Q: Which surface of the target, an archaeal release factor glutamine methyltransferase, does this helical minibinder cover?

Target: MVYEASEDSFLLQKWVERLCPGKSVLDMGTGTGIQAVAAAKSGARRVVGLDIDKNAIEQASIAAKLKGVNVDFRVSDLFSGLFEGETFDIIIFNPPYLPADERLQGDIDLTGGETGNELTIRFLKEAKKFLTRSGFLLVICSSISNPFGTFNEAKNMGYEYEILEELGLALETLYCVKFTSIRA

Starting binder: MTEEEREARARARAQLESYGEDLPRLKREFMKVMRSPRYTRLEKRAVHREGRLYAEEVRARQREARR

This is the structural model for those sequences.
Amino acid sequence: MVYEASEDSFLLQKWVERLCPGKSVLDMGTGTGIQAVAAAKSGARRVVGLDIDKNAIEQASIAAKLKGVNVDFRVSDLFSGLFEGETFDIIIFNPPYLPADERLQGDIDLTGGETGNELTIRFLKEAKKFLTRSGFLLVICSSISNPFGTFNEAKNMGYEYEILEELGLALETLYCVKFTSIRA
Amino acid sequence: MTEEEREARARARAQLESYGEDLPRLKREFMKVMRSPRYTRLEKRAVHREGRLYAEEVRARQREARR
Repeated sequence: MVYEASEDSFLLQKWVERLCPGKSVLDMGTGTGIQAVAAAKSGARRVVGLDIDKNAIEQASIAAKLKGVNVDFRVSDLFSGLFEGETFDIIIFNPPYLPADERLQGDIDLTGGETGNELTIRFLKEAKKFLTRSGFLLVICSSISNPFGTFNEAKNMGYEYEILEELGLALETLYCVKFTSIRA
Repeated sequence: MTEEEREARARARAQLESYGEDLPRLKREFMKVMRSPRYTRLEKRAVHREGRLYAEEVRARQREARR
């Protein structure tokens, strides 16, 4: 029960703990709340966790309470649960392998199976207006999902990217990537 | 886990094990599945999850055996 999220989650959590102290943080697709709780425990100023699955949100809320941290969890389809004008210093996203993502799999399949990066590209398009001036995105990408195609699309949207860390697994490489919006 | 997902993962595991413990071959066959339009997204997810587990087990055994 512990194993399917381990490599992606551990890679991301390391950077969350390093970067989130003092920051306002959004955990997109929070699932059971692992990253949101890690951000809060590390000293984030404010943490919001979003997930489309109401049951995930309930479990994440329980986990945060047990860990003694305060996280604002909301049911949301990507950014739909945020208010106009809400902004964050760091927006976290670990796409395609979120635990309750069968509904997103169906939606992605409607596009003709283009890749596992379509949700990430949609996220990149929508995220800009929720970043503070110095804000950035912290995203996990996999070599199986055309990561450099994703990076090129991000550049076309006005992001710069930095690969913070690569983790070489036997069949794929995971990338922890920082995307910074270039705003005039 | 749904029954359909459990069955897909069992099939994926058996398929991956049939390629043996040659990591370069495992990677090639894994990527063929990930890129193939003949597999459903459920099947690709199953092969990805079992492939990661199995290939890491193989890699760990091979590293230990060389020590």

A: It covers an acidic patch formed by the target's Glu4, Glu7, Asp8 and Glu172, and a largely hydrophobic area around Tyr97, Ile144, Leu169 and Leu171. The binder's second and third helices make most of the contacts. All structures and outcomes here are computed, and none is confirmed by experiment.

Q: The first trial is R52S/A55S. The binder's Arg52 forms salt bridges with the target's Glu7, Asp8 and Glu172, while Ala55 rests against target Leu171. What happens?

A: The pair is predicted to be harmful. The binder moves, and although Ser55 still meets target Leu171, Ser52 only grazes the surface. A short, neutral side chain cannot pair with the acidic patch, which probably explains the loss.

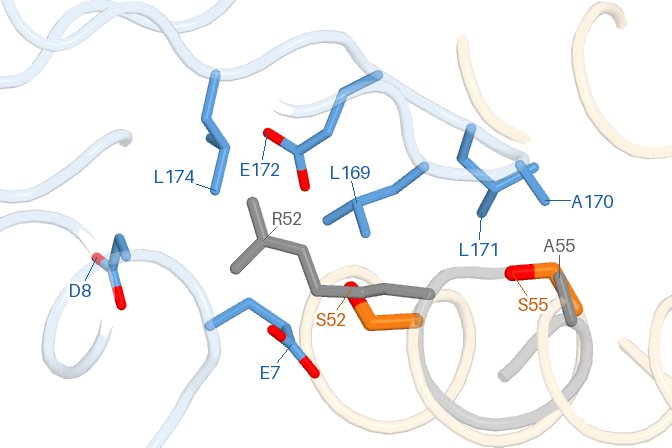
R52S/A55S near target Glu7, Asp8, Leu171 and Glu172, with old side chains in gray, new ones in orange and target residues in blue. Each close-up shows one of several predicted models, with close polar atoms joined by dashes; the text goes by what most predictions agree on, which may be fewer bonds.

Q: Back on the starting design, what about H48R/A55V/R59E? Binder His48 lies against target Tyr97 and Ile144 and hydrogen-bonds to Glu172. Ala55 touches target Leu171, and Arg59 hydrogen-bonds to the backbone of target Gly168.

A: Predicted affinity decreases. Arg48 gains salt bridges with target Asp8 and Glu172 but leaves Tyr97, and Val55 meets target Ala170 and Leu171. Glu59 cannot donate arginine's hydrogen bond, and as the binder shifts, its Glu56 loses a hydrogen bond too. These losses seem to outweigh the new charge pairing.

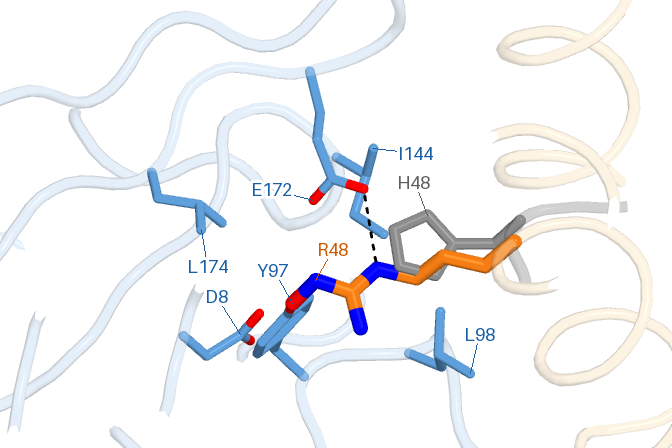
H48R among target Asp8, Tyr97, Ile144 and Glu172.

Q: In R9E/H48Y/E56D, binder Arg9 starts out paired with target Glu4, His48 with Glu172, and Glu56 with the backbone of Ala170. How does it fare?

A: It is strongly disfavored by the calculation, which finds no reliable placement for the binder. Glu9 might repel target Glu4, tyrosine might crowd the histidine's site, or the shorter Asp56 might fall out of reach.

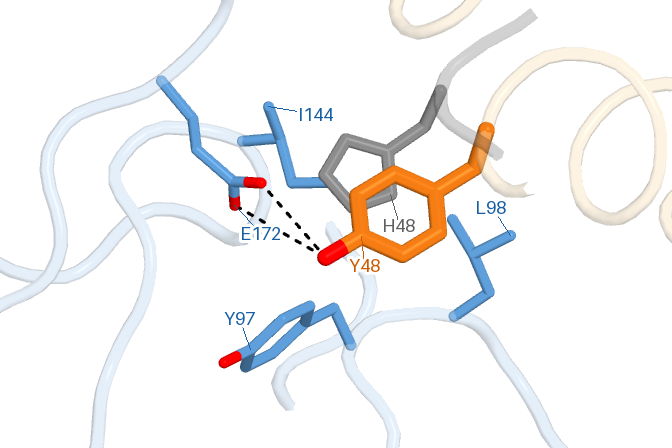
H48Y laid out beside target Tyr97, Leu98, Ile144 and Glu172.

Q: Next comes F30G/L53K. The binder's Phe30 sits against target Ile144 and Leu171, while Leu53 has no consistent contact.

A: This is predicted to diminish binding. The binder docks differently, with neither new residue holding on to the target. Removing the ring probably leaves a hydrophobic gap, and glycine may also loosen the helix.

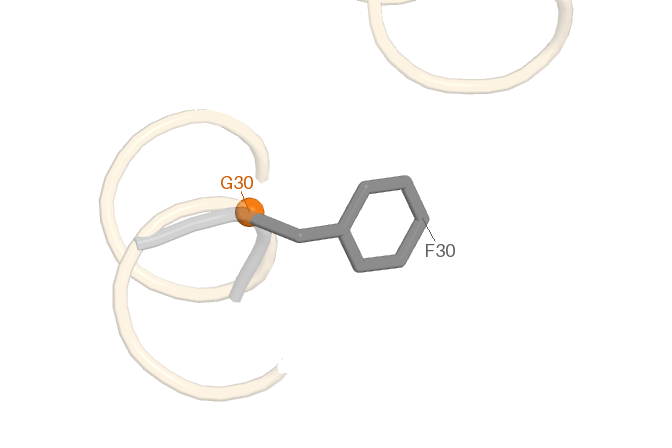
F30G, with the old binder laid onto the new pose and no target residue near enough to draw.

Q: And R41K/R52M? Binder Arg41 only brushes target Gln105 and Ile108, and Arg52 sits in the acidic patch.

A: The calculation disfavors it. Lys41 stays peripheral, while Met52 lies against target Leu169, Leu171 and Glu172. Binder Arg35 gains a hydrogen bond to the backbone of target Ile144, but His48, Glu56 and Arg59 lose contacts. Methionine offers length without charge, which apparently is not enough.

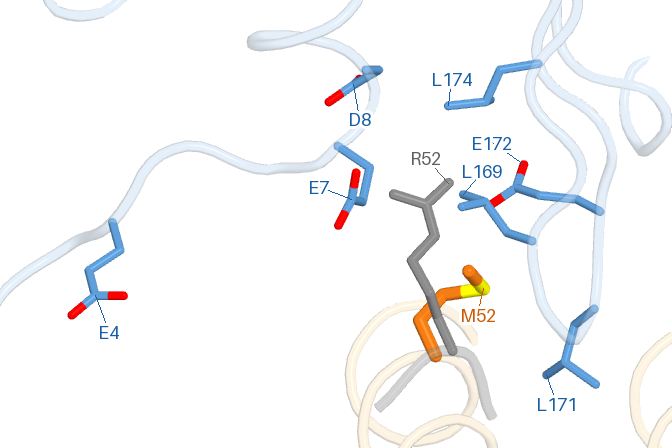
R52M near target Glu7, Asp8, Leu169, Leu171 and Glu172.

Q: What does F30V/G51V/A55L do? Binder Phe30, Gly51 and Ala55 all face target Leu171, the glycine only just touching it.

A: Predicted affinity decreases sharply, and no trustworthy complex emerges. Valine at 30 covers less surface than the ring, while the larger residues at 51 and 55 may crowd target Leu171. Being hydrophobic does not guarantee a fit.

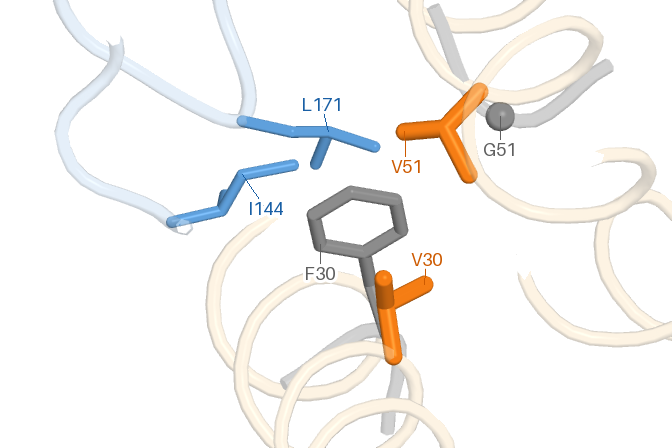
F30V and G51V, laid onto the earlier pose beside target Ile144 and Leu171.

Q: Consider K27M/R41W/E56M. Binder Lys27 leans on target Leu171, Arg41 is at the rim, and Glu56 contacts target Leu169 and the Ala170 backbone.

A: The set is predicted to be very harmful. Met27 keeps target Leu171 and Trp41 reaches Ala100, but Met56 loses touch. The binder shifts, so that His48 trades target Ile144 for Leu98, Arg52 gains a hydrogen bond to Tyr97, and Arg59 leaves Leu169. This mix of gains and losses does not clearly explain so large a drop.

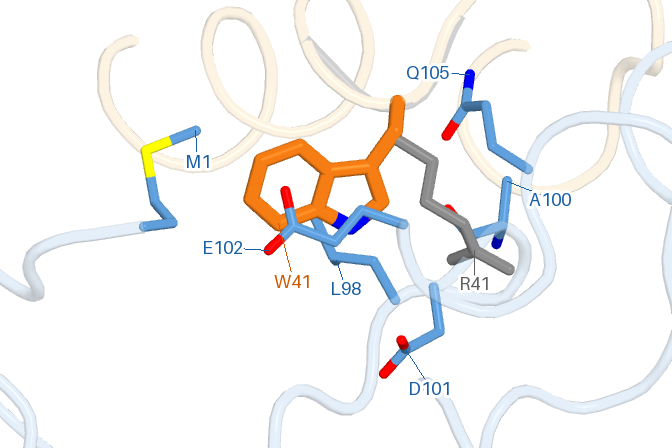
R41W near target Leu98, Ala100 and Asp101, with the old binder laid onto the new pose.

Q: How about R41N/H48G? Binder Arg41 skims the target, whereas His48 engages target Tyr97, Ile144 and Glu172.

A: It is predicted to diminish binding greatly, and the binder's position becomes uncertain. Gly48 is the likelier cause, since it gives up both a ring and a hydrogen bond.

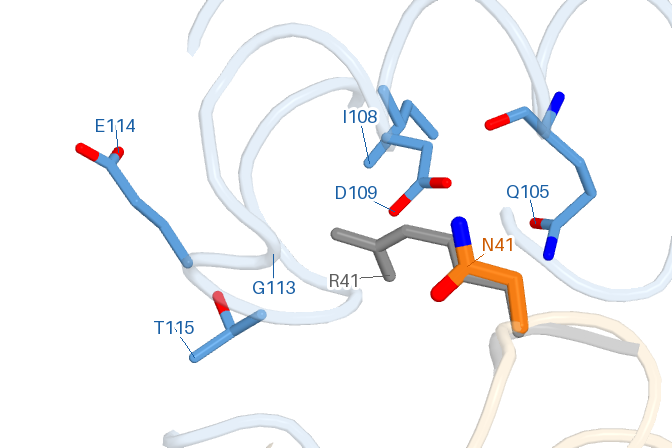
R41N, laid onto the earlier pose near target Gln105 and Ile108.

Q: Then there is L26K/F30I/R52T. Binder Leu26 grazes target Leu171, Phe30 spans Ile144 and Leu171, and Arg52 pairs with the acids.

A: The calculation heavily disfavors this trial and yields no dependable arrangement. Hydrophobic coverage and charge pairing are probably weakened together, so no single substitution can be blamed.

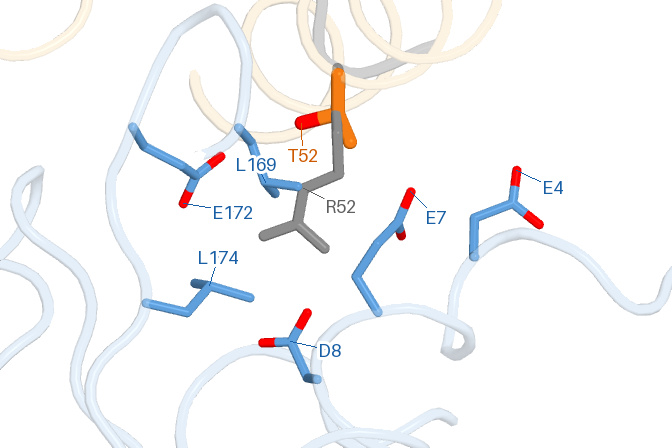
R52T, laid onto the earlier pose near target Glu7, Asp8 and Glu172.

Q: What follows from R49S/R52E? Binder Arg49 lies along target Glu4, and Arg52 faces Glu7, Asp8 and Glu172.

A: Predicted affinity decreases. The binder repositions, with Ser49 hydrogen-bonding to target Glu4 and Glu52 to the backbone from Ala170 to Glu172. But the salt bridges are gone, and Glu52 sits near the like-charged target Glu172. The new hydrogen bonds apparently cannot make up for that.

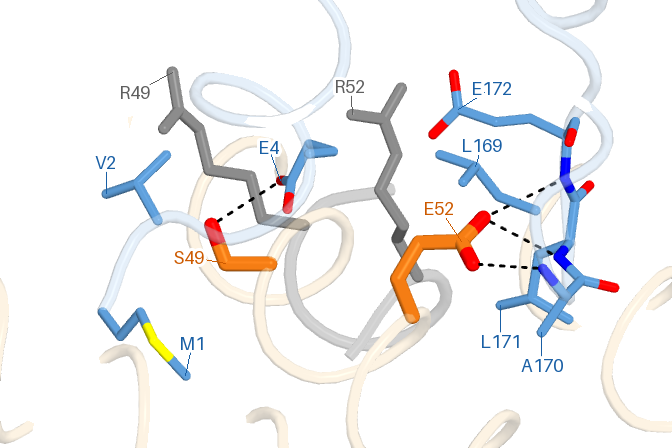
R49S/R52E beside target Glu4, Ala170, Leu171 and Glu172.

Q: Now M31Q/M34Y/R41H. Both binder methionines rest on target Ile144, and Arg41 makes only glancing contact.

A: A large decrease in affinity is predicted, with no credible docking. Polar glutamine and bulky tyrosine may suit target Ile144 less well than flexible, nonpolar methionine, though His41 could also contribute.

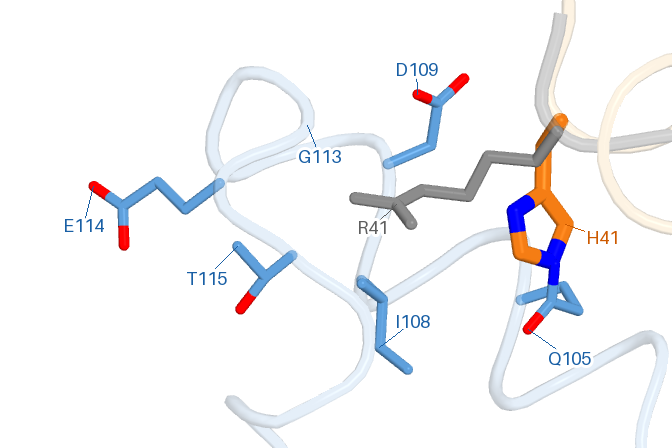
R41H, laid onto the earlier pose near target Gln105 and Ile108.

Q: What about R45N/R52L? Binder Arg45 has no lasting contact, while Arg52 has its salt bridges and touches target Leu169.

A: This is predicted to be severely harmful. Asn45 just reaches target Leu98, and Leu52 hardly meets the surface. The binder slips, pulling Phe30 and His48 off target Ile144. Losing the arginine at 52 plausibly unsettles the neighboring hydrophobic contacts too.

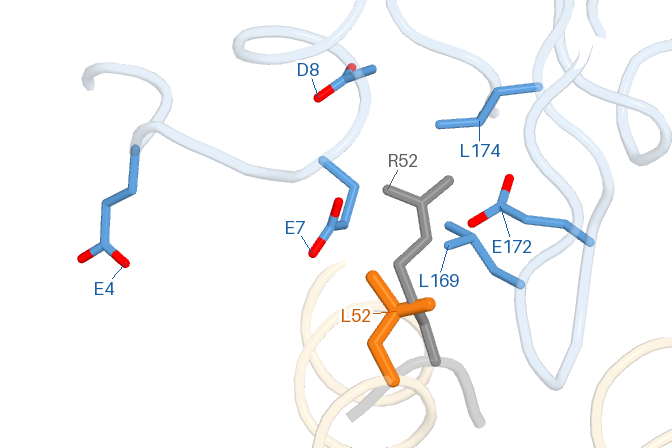
R52L near target Glu7, Asp8, Leu169 and Glu172.

Q: Next is L53I/A55G. Binder Leu53 makes no regular contact, and Ala55 presses against target Leu171.

A: The pair is predicted to boost binding greatly, and it becomes the running best. The binder shifts, with Ile53 brushing target Glu4 and Gly55 lightly touching Ala170 and Leu171. Such faint contacts do not explain the gain. Removing a methyl group may let the helix settle closer, but the two substitutions are never tested apart.

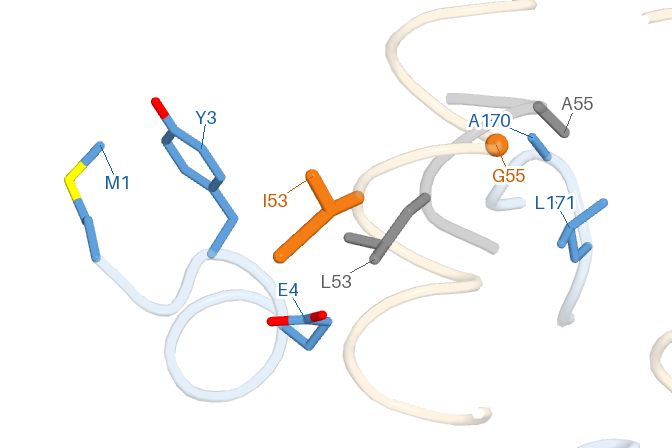
L53I/A55G near target Glu4, Ala170 and Leu171.

Q: With those carried forward, what does S18A/M34L/R41L do? Binder Ser18 is out of contact, Met34 now only skims target Leu98, Pro99 and Ile144, and Arg41 grazes Asp101.

A: It is favored by the calculation and becomes the running best. Leu34 nestles against target Leu98 and Ile144, and binder Lys44 gains a hydrogen bond to the backbone of target Pro99. Ala18 and Leu41 add no contacts. A snugger hydrophobic fit may help, though the credit belongs to the set.

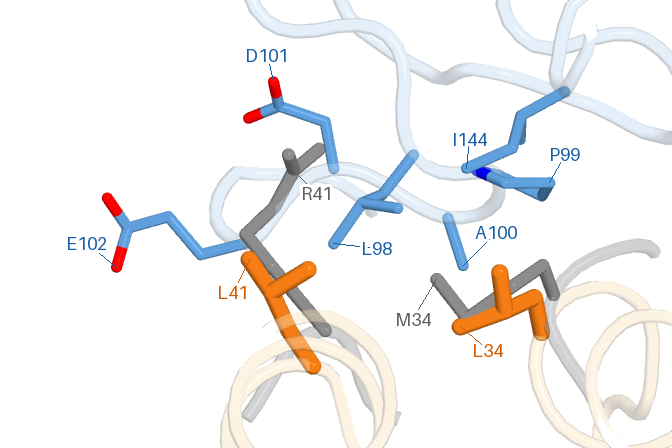
M34L and R41L near target Leu98, Pro99, Asp101 and Ile144.

Q: On that design, how does L34E/L41A/R52I fare? Binder Leu34 contacts target Leu98 and Ile144, Leu41 brushes Asp101, and Arg52 hydrogen-bonds to Tyr97 alongside its salt bridges.

A: Predicted affinity decreases steeply, and the binder cannot be placed reliably. The trial puts a charge at a hydrophobic site and removes one from the acidic patch, and either could be costly.

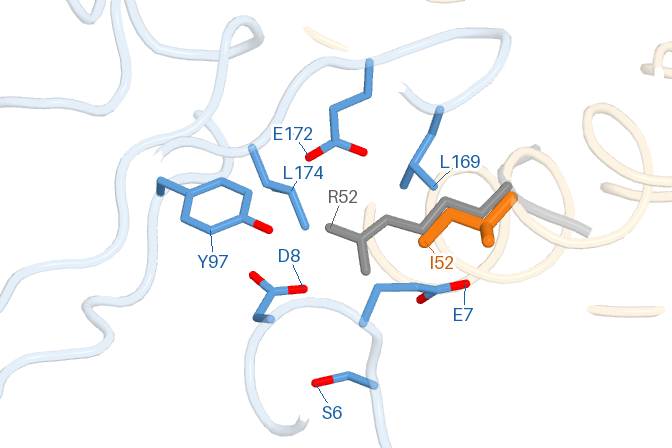
R52I, laid onto the earlier pose near target Glu7, Asp8, Tyr97 and Glu172.

Q: And R49E/R59E? In the running best, binder Arg49 grazes target Glu4, Ser6 and Glu7, while Arg59 lies over Leu169 and Ala170 and hydrogen-bonds to the Gly168 backbone.

A: It is predicted to be highly harmful, with no convincing bound structure. Glu49 would probably face the target's acids, and Glu59 could not keep the backbone hydrogen bond.

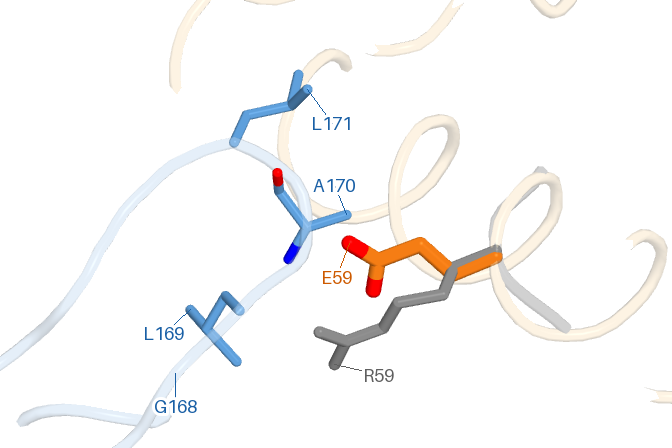
R59E, laid onto the earlier pose beside target Gly168, Leu169 and Ala170.

Q: What of L34M/E56A? Binder Leu34 sits against target Leu98 and Ile144, and Glu56 contacts Leu169 and hydrogen-bonds to the Ala170 backbone.

A: The pair is predicted to be harmless but no improvement, so the running best stands. Met34 keeps target Ile144 but not Leu98, and Ala56 only brushes Ala170. Unless the effects cancel, neither the leucine nor the glutamate's hydrogen bond seems essential here.

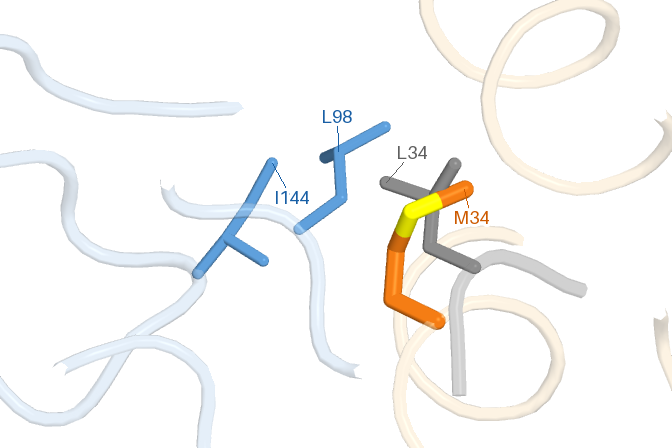
L34M beside target Leu98 and Ile144.

Q: Which design is best overall?

A: The one carrying S18A/M34L/R41L/L53I/A55G. Its predicted affinity is far above the starting design's, and its interface is modelled with confidence.

Final binder: MTEEEREARARARAQLEAYGEDLPRLKREFMKVLRSPRYTLLEKRAVHREGRIYGEEVRARQREARR

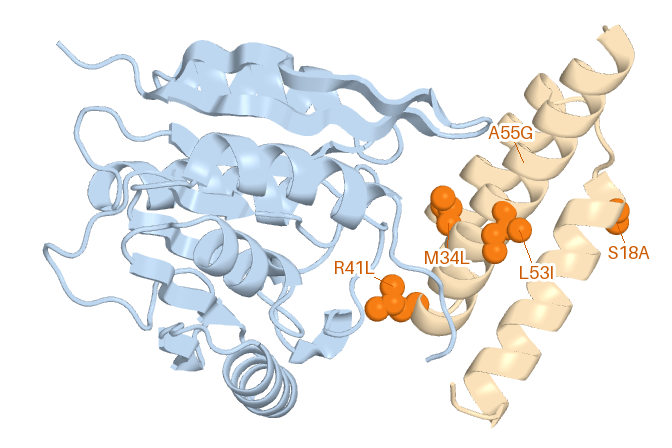
The whole final complex, with the target in pale blue, the binder in pale orange and the side chains that differ from the start as orange spheres.

Q: So what does this target want from a binder?

A: Since every trial combines substitutions, the lessons are inferences. The predictions favor arginine at binder position 52, paired with target Glu7, Asp8 and Glu172, as every trial replacing it is disfavored. They also favor His48 between target Tyr97, Leu98, Ile144 and Glu172, and Arg59 reaching the target's Gly168 backbone.

For the hydrophobic surface, they favor binder Phe30 across target Ile144 and Leu171, supported by Met31 and by leucine or methionine at 34. Near target Leu171 they favor little bulk, with the largest gain coming from binder Gly55 together with Ile53. Position 56 appears able to accept alanine.

They disfavor variants that shrink the binder's rings at 30 or 48, enlarge 51 or 55, add polar groups beside target Ile144, or put glutamate at 49, 52 or 59.